Fitting a minibinder to the helices of an ANTAR domain-containing protein

A binder that settles on a protein surface must displace water, and whatever it buries has to find a suitable partner. On this ANTAR domain-containing protein from Saccharopolyspora, the site was a helical surface mixing nonpolar side chains with acidic and basic ones, so shape and charge had to be matched together. Every effect described here rests on computed structures and a computed assessment of their interfaces, and none was measured.

The target sequence was: MSPSSHHGIVGQVQAAVDTALVKVLTVDAAAMPRVRSQVQHALGLLVQIDGDQAIIVHDAADVIRAADEHLNAGRWQEARCALVTARGRLARPGARYTGTTSPTDNPTPE

The starting design, an 88-residue minibinder, was: NNSNGLSSSTVIKIIVAVSKGLKDKKLFRMFLQLIKMAKDYYKESGGDKEKTKKFLREKYERRAKKLGREDDPEVKKRFEKILEIIDQ

Predicted starting complex, target first:
């Protein structure tokens, strides 16, 4: 098992969200089915995440799901905001590591 | 006989249907776990829909009971949607 297997799938979710966001920002309304398809692809990747990681990404998954609902309703600006939020939640330090500073009581070797 | 996994489009359809309007993160996690179990069991059973649905119902009942949600009609409705989509 590779040491980054969960970050690998989380990384794929991040890439799917980034792709959807770029498409929303750079394409006209005719491309919206492709944006929604990319958002749904991100949701599908959640099943491949190890159960331990599912809780960590839930807050991002919730806004990815909300983005899909917004796109279905034609609420483009709301979908864009949700995707920005999802990107930010996927980049949170808790999904990578927290280091050894005072907010986390984690005594690593260094 | 040999490639009887749930298709990616079926899994995505289930996730979209289950997650629509769902705000409770414990329920969301439970349903994702159920979908993963269904995917794994469907493959192991050689694509047997009836065995997969029976297996999944047993797992749902235990997990929903643990959350105190076994009698919630909204939760039951979402679970039954999973079974409907598997039948498609």
């Amino acid at each position: 098992m590779s040491p980054s297997s969960h970050h690998g799938i989380v990384g794929q979710v991040q890439a799917a969200v980034d792709t959807a966001l770029v498409k929303v920002l750079t394409v006209d309304a005719a491309a919206m089915p492709r944006v929604r398809s990319q958002v749904q692809h991100a949701l599908g990747l959640l099943v491949q995440i190890d159960g331990d990681q599912a809780i960590i990404v839930h807050d991002a998954a919730d806004v990815i799901r909300a983005a899909d609902e917004h796109l279905n309703a034609g609420r483009w600006q709301e979908a864009r905001c949700a995707l920005v939020t999802a990107r930010g939640r996927l980049a949170r330090p808790g999904a990578r590591y927290t280091g050894t500073t005072s907010p986390t009581d984690n005594p690593t070797p260094e | 006989n040999n490639s009887n996994g749930l298709s990616s489009s079926t899994v995505i359809k289930i996730i979209v249907a289950v997650s629509k309007g769902l705000k409770d993160k414990k329920l969301f996690r439970m349903f994702l776990q159920l979908i993963k179990m269904a995917k794994d069991y469907y493959k192991e059973s050689g694509g047997d829909k009836e065995k997969t649905k029976k297996f999944l119902r047993e797992k749902y009942e235990r997990r929903a009971k643990k959350l105190g949600r076994e009698d919630d009609p909204e939760v039951k409705k979402r679970f039954e949607k999973i079974l409907e989509i598997i039948d498609q």

The model could not place this design on the target with confidence. It served as the first lead, and each candidate made one substitution in the current lead of the time.

The first candidate changed Ile12 to Val in the binder's first helix and was predicted to bind more tightly. A defined complex emerged, with Val12 resting against the target's Gln40 and Leu43. Valine is one carbon shorter than isoleucine and may have let the helix seat more easily, though there was no reliable earlier pose to compare. This became the current lead.

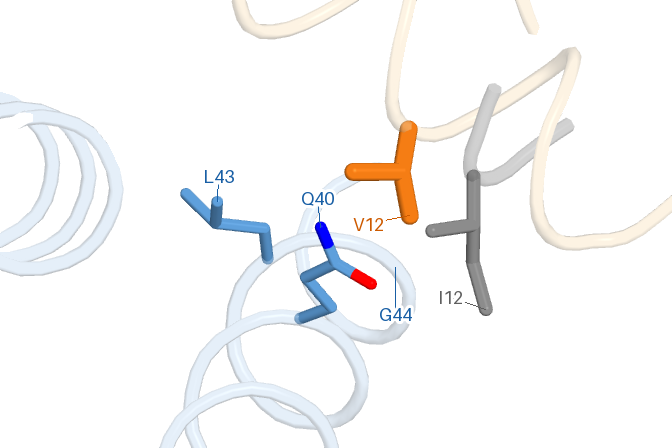
Binder Ile12 to Val near target Gln40, Leu43 and Gly44, with the old side chain gray, the new one orange and the target's residues blue. In every panel, a dashed line is a polar contact in that particular model; a bond that most other predictions lack is treated as absent in the text.

Changing Gln33 to Lys, in the second helix, gave weaker predicted binding. The glutamine had only grazed the target's Gly51, and the lysine made no consistent contact. It added a charge without finding a partner, but so small a change in contacts explained little. Gln33 stayed.

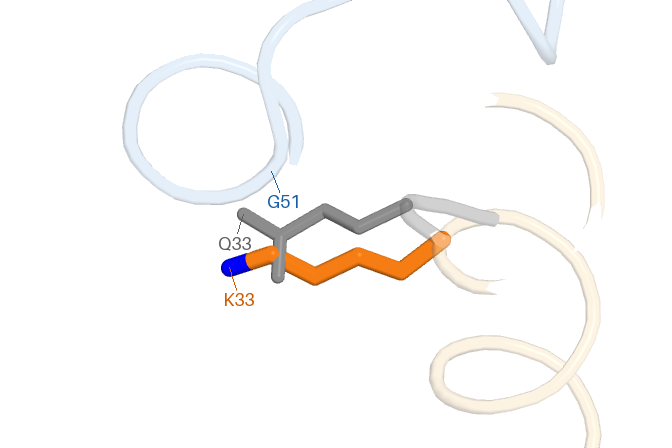
Gln33 to Lys, beside target Gly51.

With Val16 to Lys, in the first helix, the binder was predicted to bind more tightly. Valine had lain against the target's Arg65. Lysine kept that contact, reached Leu43, and formed salt bridges with Asp68 and Glu69, which apparently outweighed its closeness to the positive Arg36. Elsewhere, binder Ile15 met Leu46, Ser19 met Ala61, and the backbone of Gly21 hydrogen bonded to Asp62. Two salt bridges were lost, from binder Lys20 to Glu69 and from Arg29 to Asp52. Lys16 joined Val12 in the current lead.

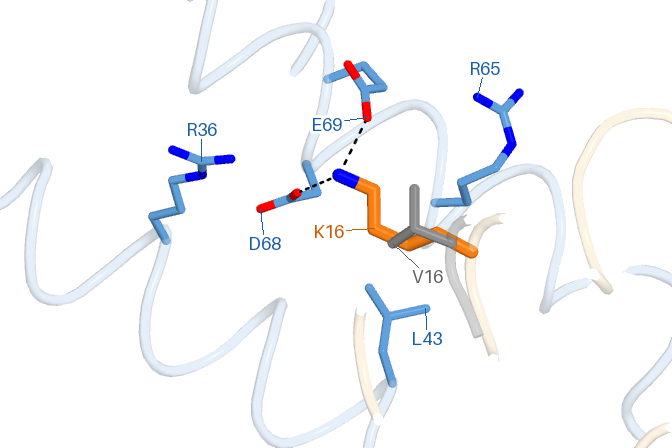
Val16 to Lys, among target Arg36, Leu43, Arg65, Asp68 and Glu69.

Arg29 to Met, in the second helix, was predicted to bind much more weakly. Arginine had packed against the target's Gly51 and Ala54, and methionine kept both while adding Ile55. The packing therefore did not explain the drop. Losing a positive charge near the target's Asp52 may have mattered, although this lead had no salt bridge there.

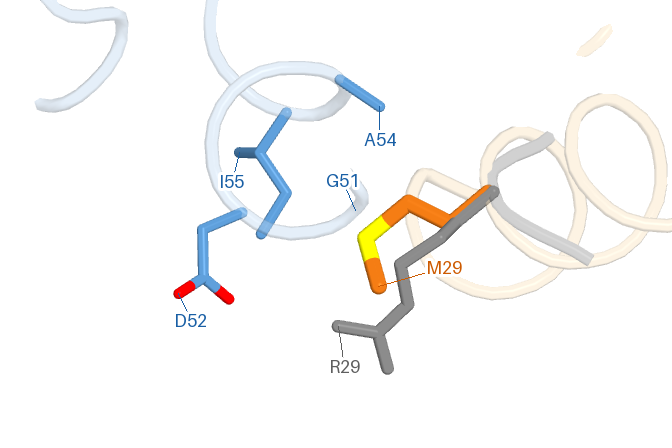
Arg29 to Met, with target Gly51, Asp52, Ala54 and Ile55.

Replacing Phe28 with Leu, also in the second helix, weakened predicted binding sharply. The phenyl ring had spanned the target's Ala54, Val57, His58 and Ala61, and without it no reliable complex formed in the model. Leucine is nonpolar too, but probably could not cover the same broad patch.

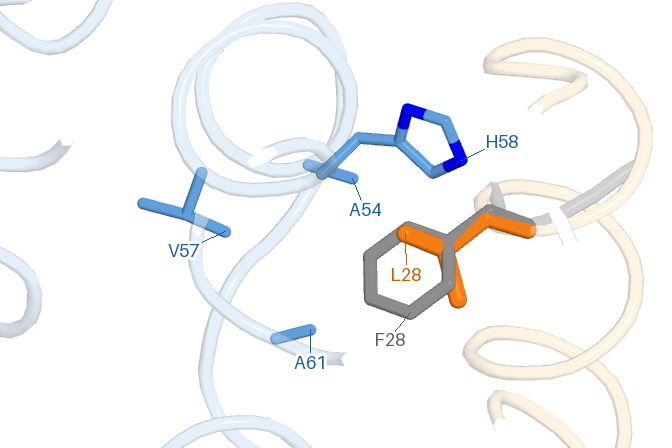
Phe28 to Leu, overlaid on the earlier pose with target Ala54, Val57, His58 and Ala61.

The candidate carrying Ile15 to Leu was predicted to bind more weakly. From the first helix, isoleucine had touched the target's Leu43, Gly44, Leu46 and Val47, whereas leucine reached only the latter two. Binder Arg29 and Lys36 gained salt bridges to Asp52 and Asp50, and Leu32 settled against Ala54, without making up the difference. As the two side chains are isomers, the position of the branch seemed to matter.

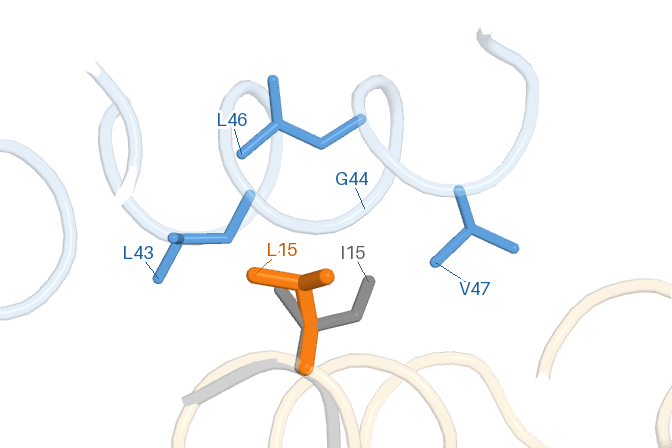
Ile15 to Leu, against target Leu43, Gly44, Leu46 and Val47.

Asp24 to Ser, in the loop between the two helices, left predicted binding essentially unchanged. Both residues merely brushed the target's His58, which suggested that this side chain contributed little. The salt bridges from binder Arg29 to Asp52 and Lys36 to Asp50 appeared here too, with no net benefit. The current lead kept Asp24.

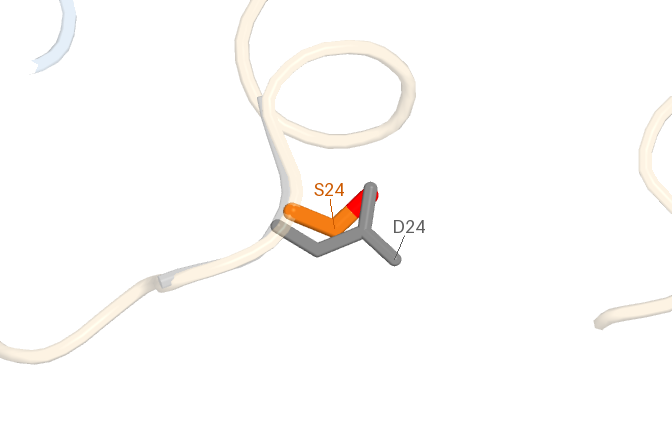
Asp24 to Ser, with no target residue close enough to be drawn.

When Leu32 was changed to Phe in the second helix, the binder was predicted to bind far more weakly. Leucine had made only light contact with the target's Leu46 and Ala54, which might have suggested room to spare. Yet the phenylalanine candidate had no dependable pose, perhaps because a rigid ring did not suit the space.

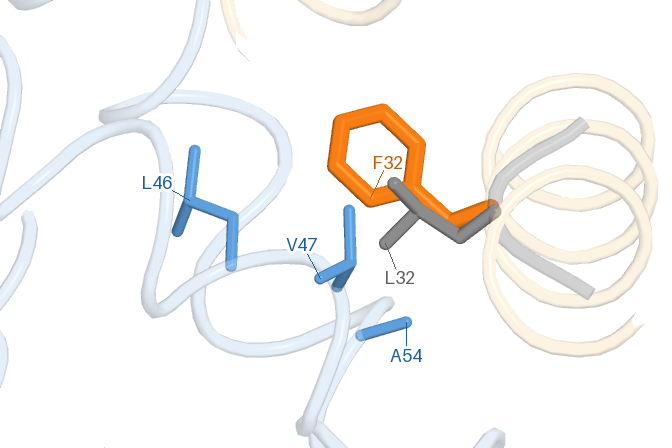
Leu32 to Phe, near target Leu46, Val47 and Ala54.

Val12 to Glu brought a large fall in predicted binding. Valine had fitted against the target's Gln40 and Leu43, while glutamate left the binder's placement uncertain. A carboxylate is costly to pull out of water and was probably a poor neighbor for the leucine.

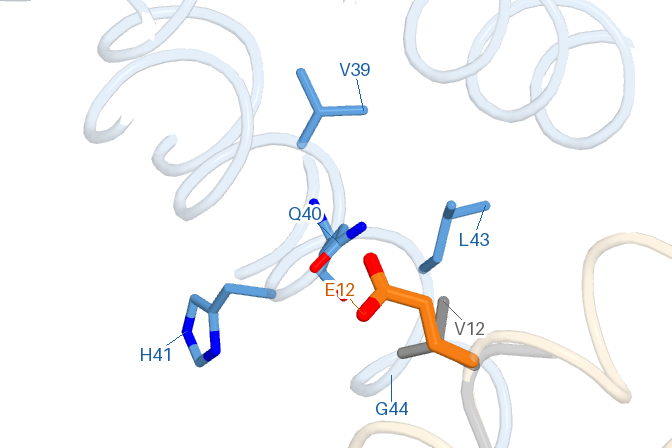
Val12 to Glu, overlaid on the earlier pose with target Val39, Gln40, His41, Leu43 and Gly44.

Ser19 to Ile, in the first helix, yielded a candidate predicted to bind more tightly. Serine had touched the target's Ala61, and isoleucine extended the contact to Arg65, whose long hydrocarbon stem can accept nonpolar packing. Binder Arg29 regained its salt bridge to Asp52 and Lys36 came against Val47, while Val11 lost Val47 and Ile15 lost Leu43 and Leu46. The gain plausibly came from both the added packing and this rearrangement. The current lead now held Val12, Lys16 and Ile19.

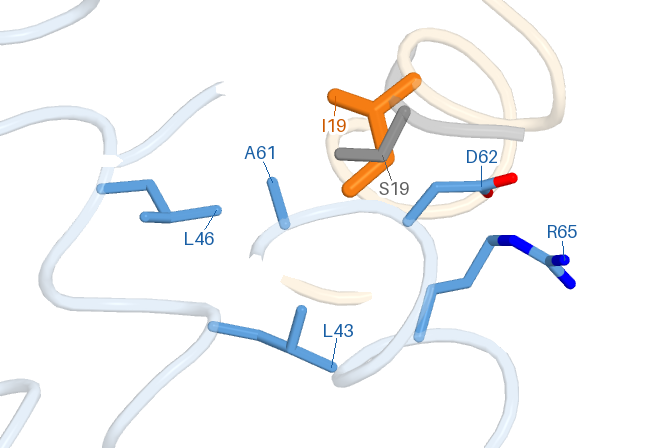
Ser19 to Ile, with target Leu43, Leu46, Ala61, Asp62 and Arg65.

Phe28 to Ile was predicted to bind much more weakly. The ring's contacts with the target's Ala54, Val57, His58 and Ala61 gave way to an uncertain pose. As with leucine, a smaller aliphatic group seemed unable to replace a flat aromatic face.

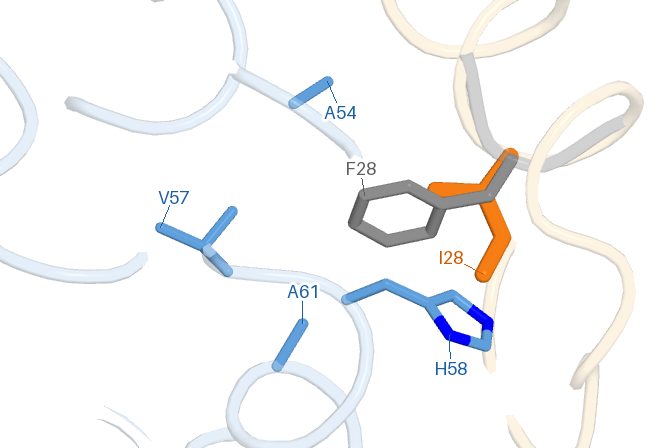
Phe28 to Ile, overlaid on the earlier pose with target Ala54, Val57, His58 and Ala61.

Reversing a charge through Arg29 to Glu weakened predicted binding greatly. In this lead, arginine lay against the target's Gly51 and paired with Asp52. Glutamate gave no convincing complex and would presumably have repelled that aspartate. Together with the methionine result, this pointed to a preference for positive charge.

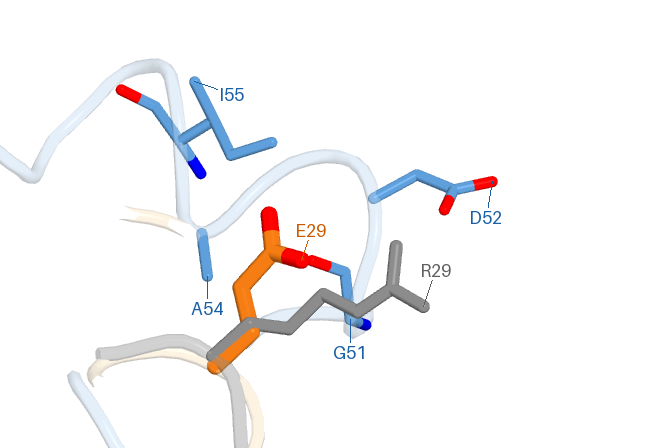
Arg29 to Glu, overlaid on the earlier pose with target Gly51, Asp52, Ala54 and Ile55.

After Ile19 to Glu, the binder was predicted to bind far more weakly. Isoleucine had covered the target's Ala61 and Arg65, and with glutamate the model found no settled arrangement. Pairing with Arg65 might have looked possible, but the spot appeared to favor nonpolar packing, and the target's acidic Asp62 was also close.

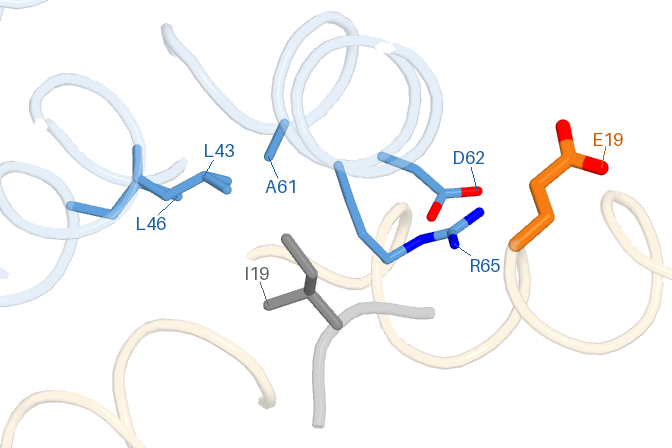
Ile19 to Glu, overlaid on the earlier pose with target Leu43, Leu46, Ala61, Asp62 and Arg65.

Lys25 to Gln, in the second helix, produced much weaker predicted binding. Lysine had lain along the target's Ile55 and His58, and the glutamine candidate could not be placed reliably. Glutamine is shorter and neutral, so either lost packing or lost charge near the target's Asp59 could have been responsible.

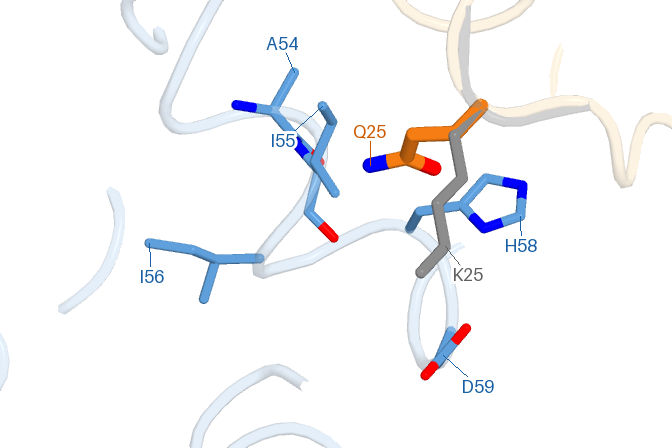
Lys25 to Gln, overlaid on the earlier pose with target Ala54, Ile55, His58 and Asp59.

The Leu32 to Trp candidate was predicted to bind far more weakly. Leucine had packed against the target's Leu46, and tryptophan added Val47, Val57 and Ala61. Binder Ile15 traded Gly44 for Leu43, however, and Lys16 lost its hold on Glu69, which paired with Lys20 instead. The bulky ring may have shifted the first helix, so that touching more of the target gave a poorer overall fit.

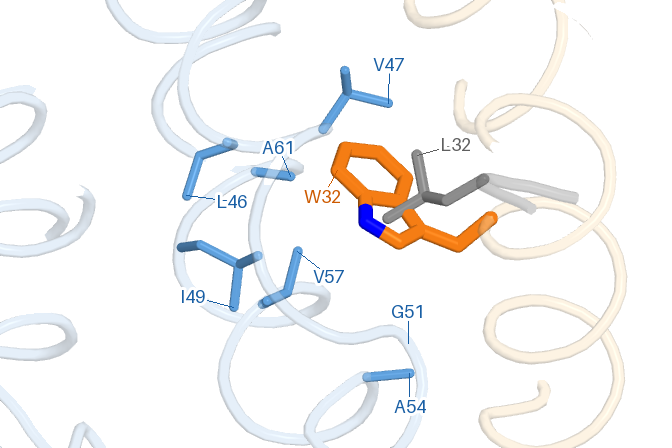
Leu32 to Trp, among target Leu46, Val47, Ala54, Val57 and Ala61.

Shortening Lys36 to Ala in the second helix cut predicted binding steeply. Lysine had rested on the target's Val47, and the alanine candidate lacked a trustworthy pose. A methyl group probably could not reach as far, and the charge that had paired with Asp50 in some earlier candidates was gone as well.

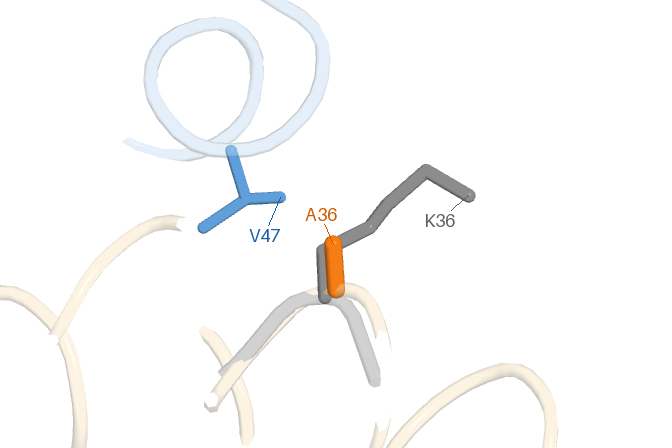
Lys36 to Ala, overlaid on the earlier pose with target Val47.

With Phe28 to Lys, the binder was predicted to bind much more weakly. No well-defined complex replaced the ring's packing on the target's Ala54, Val57, His58 and Ala61. A thin, flexible chain with a charged tip was presumably ill suited to this largely nonpolar patch.

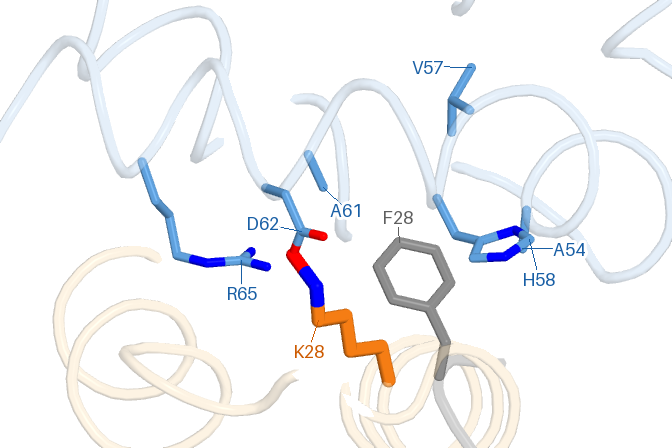
Phe28 to Lys, with target Ala54, Val57, His58, Ala61, Asp62 and Arg65.

Ile19 to Phe led to far weaker predicted binding. Where isoleucine had sat firmly on the target's Ala61 and Arg65, the ring only skimmed Asp62 and Arg65. Binder Val11 regained Val47, and Ile15 exchanged Gly44 for Leu43. Being nonpolar was apparently not enough without a compact shape.

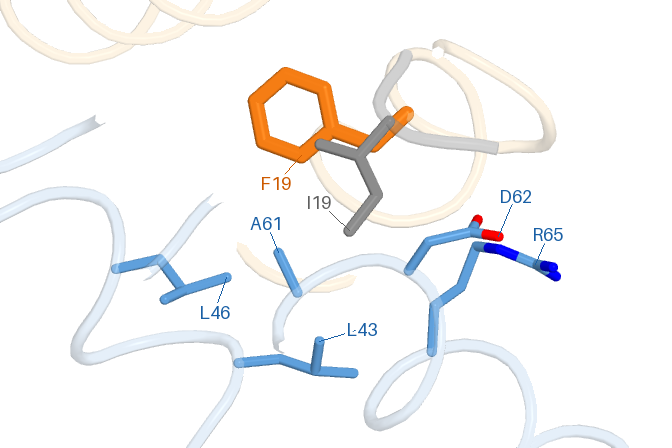
Ile19 to Phe, with target Leu43, Leu46, Ala61, Asp62 and Arg65.

Phe28 to Glu was predicted to bind far more weakly. The model could no longer position the binder with confidence once the ring had left the target's Ala54, Val57, His58 and Ala61. Since both charges and both aliphatic replacements fared poorly, the shared cause was most likely the missing aromatic surface.

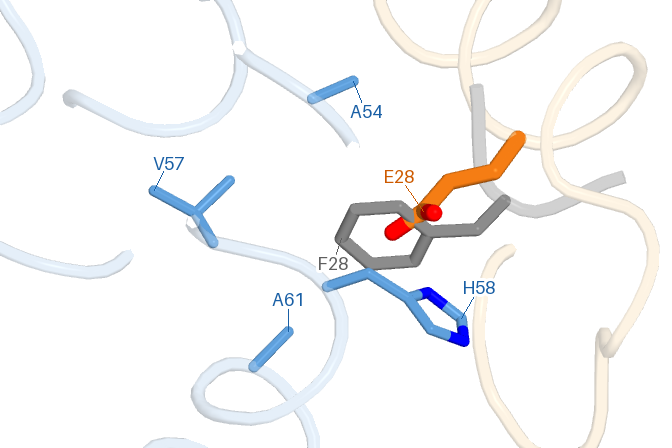
Phe28 to Glu, against target Ala54, Val57, His58 and Ala61.

The best design overall combined Ile12 to Val, Val16 to Lys and Ser19 to Ile, all in the first helix. It was predicted to bind far more tightly than the starting design, with a confidently modelled interface.

Its sequence was: NNSNGLSSSTVVKIIKAVIKGLKDKKLFRMFLQLIKMAKDYYKESGGDKEKTKKFLREKYERRAKKLGREDDPEVKKRFEKILEIIDQ

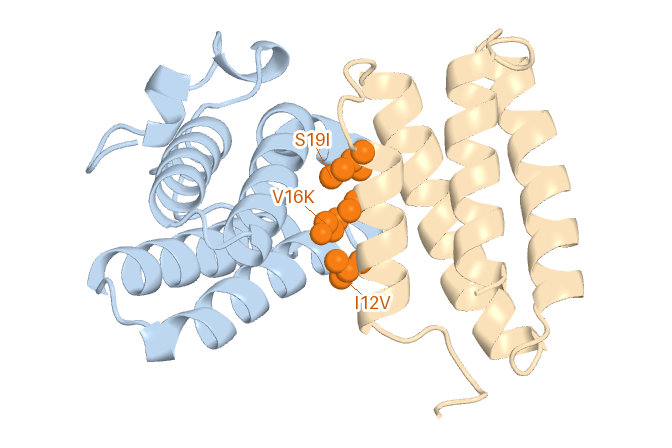
The whole final complex, with the target pale blue, the binder pale orange and the side chains that differ from the start as orange spheres.

Against this target, the predictions favored closely sized nonpolar side chains flanked by positive ones. On the binder's first helix, that meant a small Val12 against the target's Gln40 and Leu43, a branched Ile15 over Gly44 and Val47, a compact Ile19 on Ala61 and Arg65, and a long Lys16 reaching Asp68 and Glu69. In the loop, the backbones of Gly21 and Leu22 hydrogen bonded to the target's Asp62 and His58. On the second helix, they favored the aromatic Phe28 across the target's Ala54, Val57, His58 and Ala61, a moderately sized Leu32 on Leu46, and long basic side chains, with Lys25 along Ile55 and His58, Arg29 paired with Asp52, and Lys36 beside the untested Ile35 on Val47.

The predictions disfavored glutamate at binder positions 12, 19, 28 and 29, aromatic rings at 19 and 32, leucine at 15 and lysine at 33, as well as losing the ring at 28 or the basic side chains at 25, 29 and 36. Extra contacts were no guide to tighter predicted binding unless shape and charge also suited the site.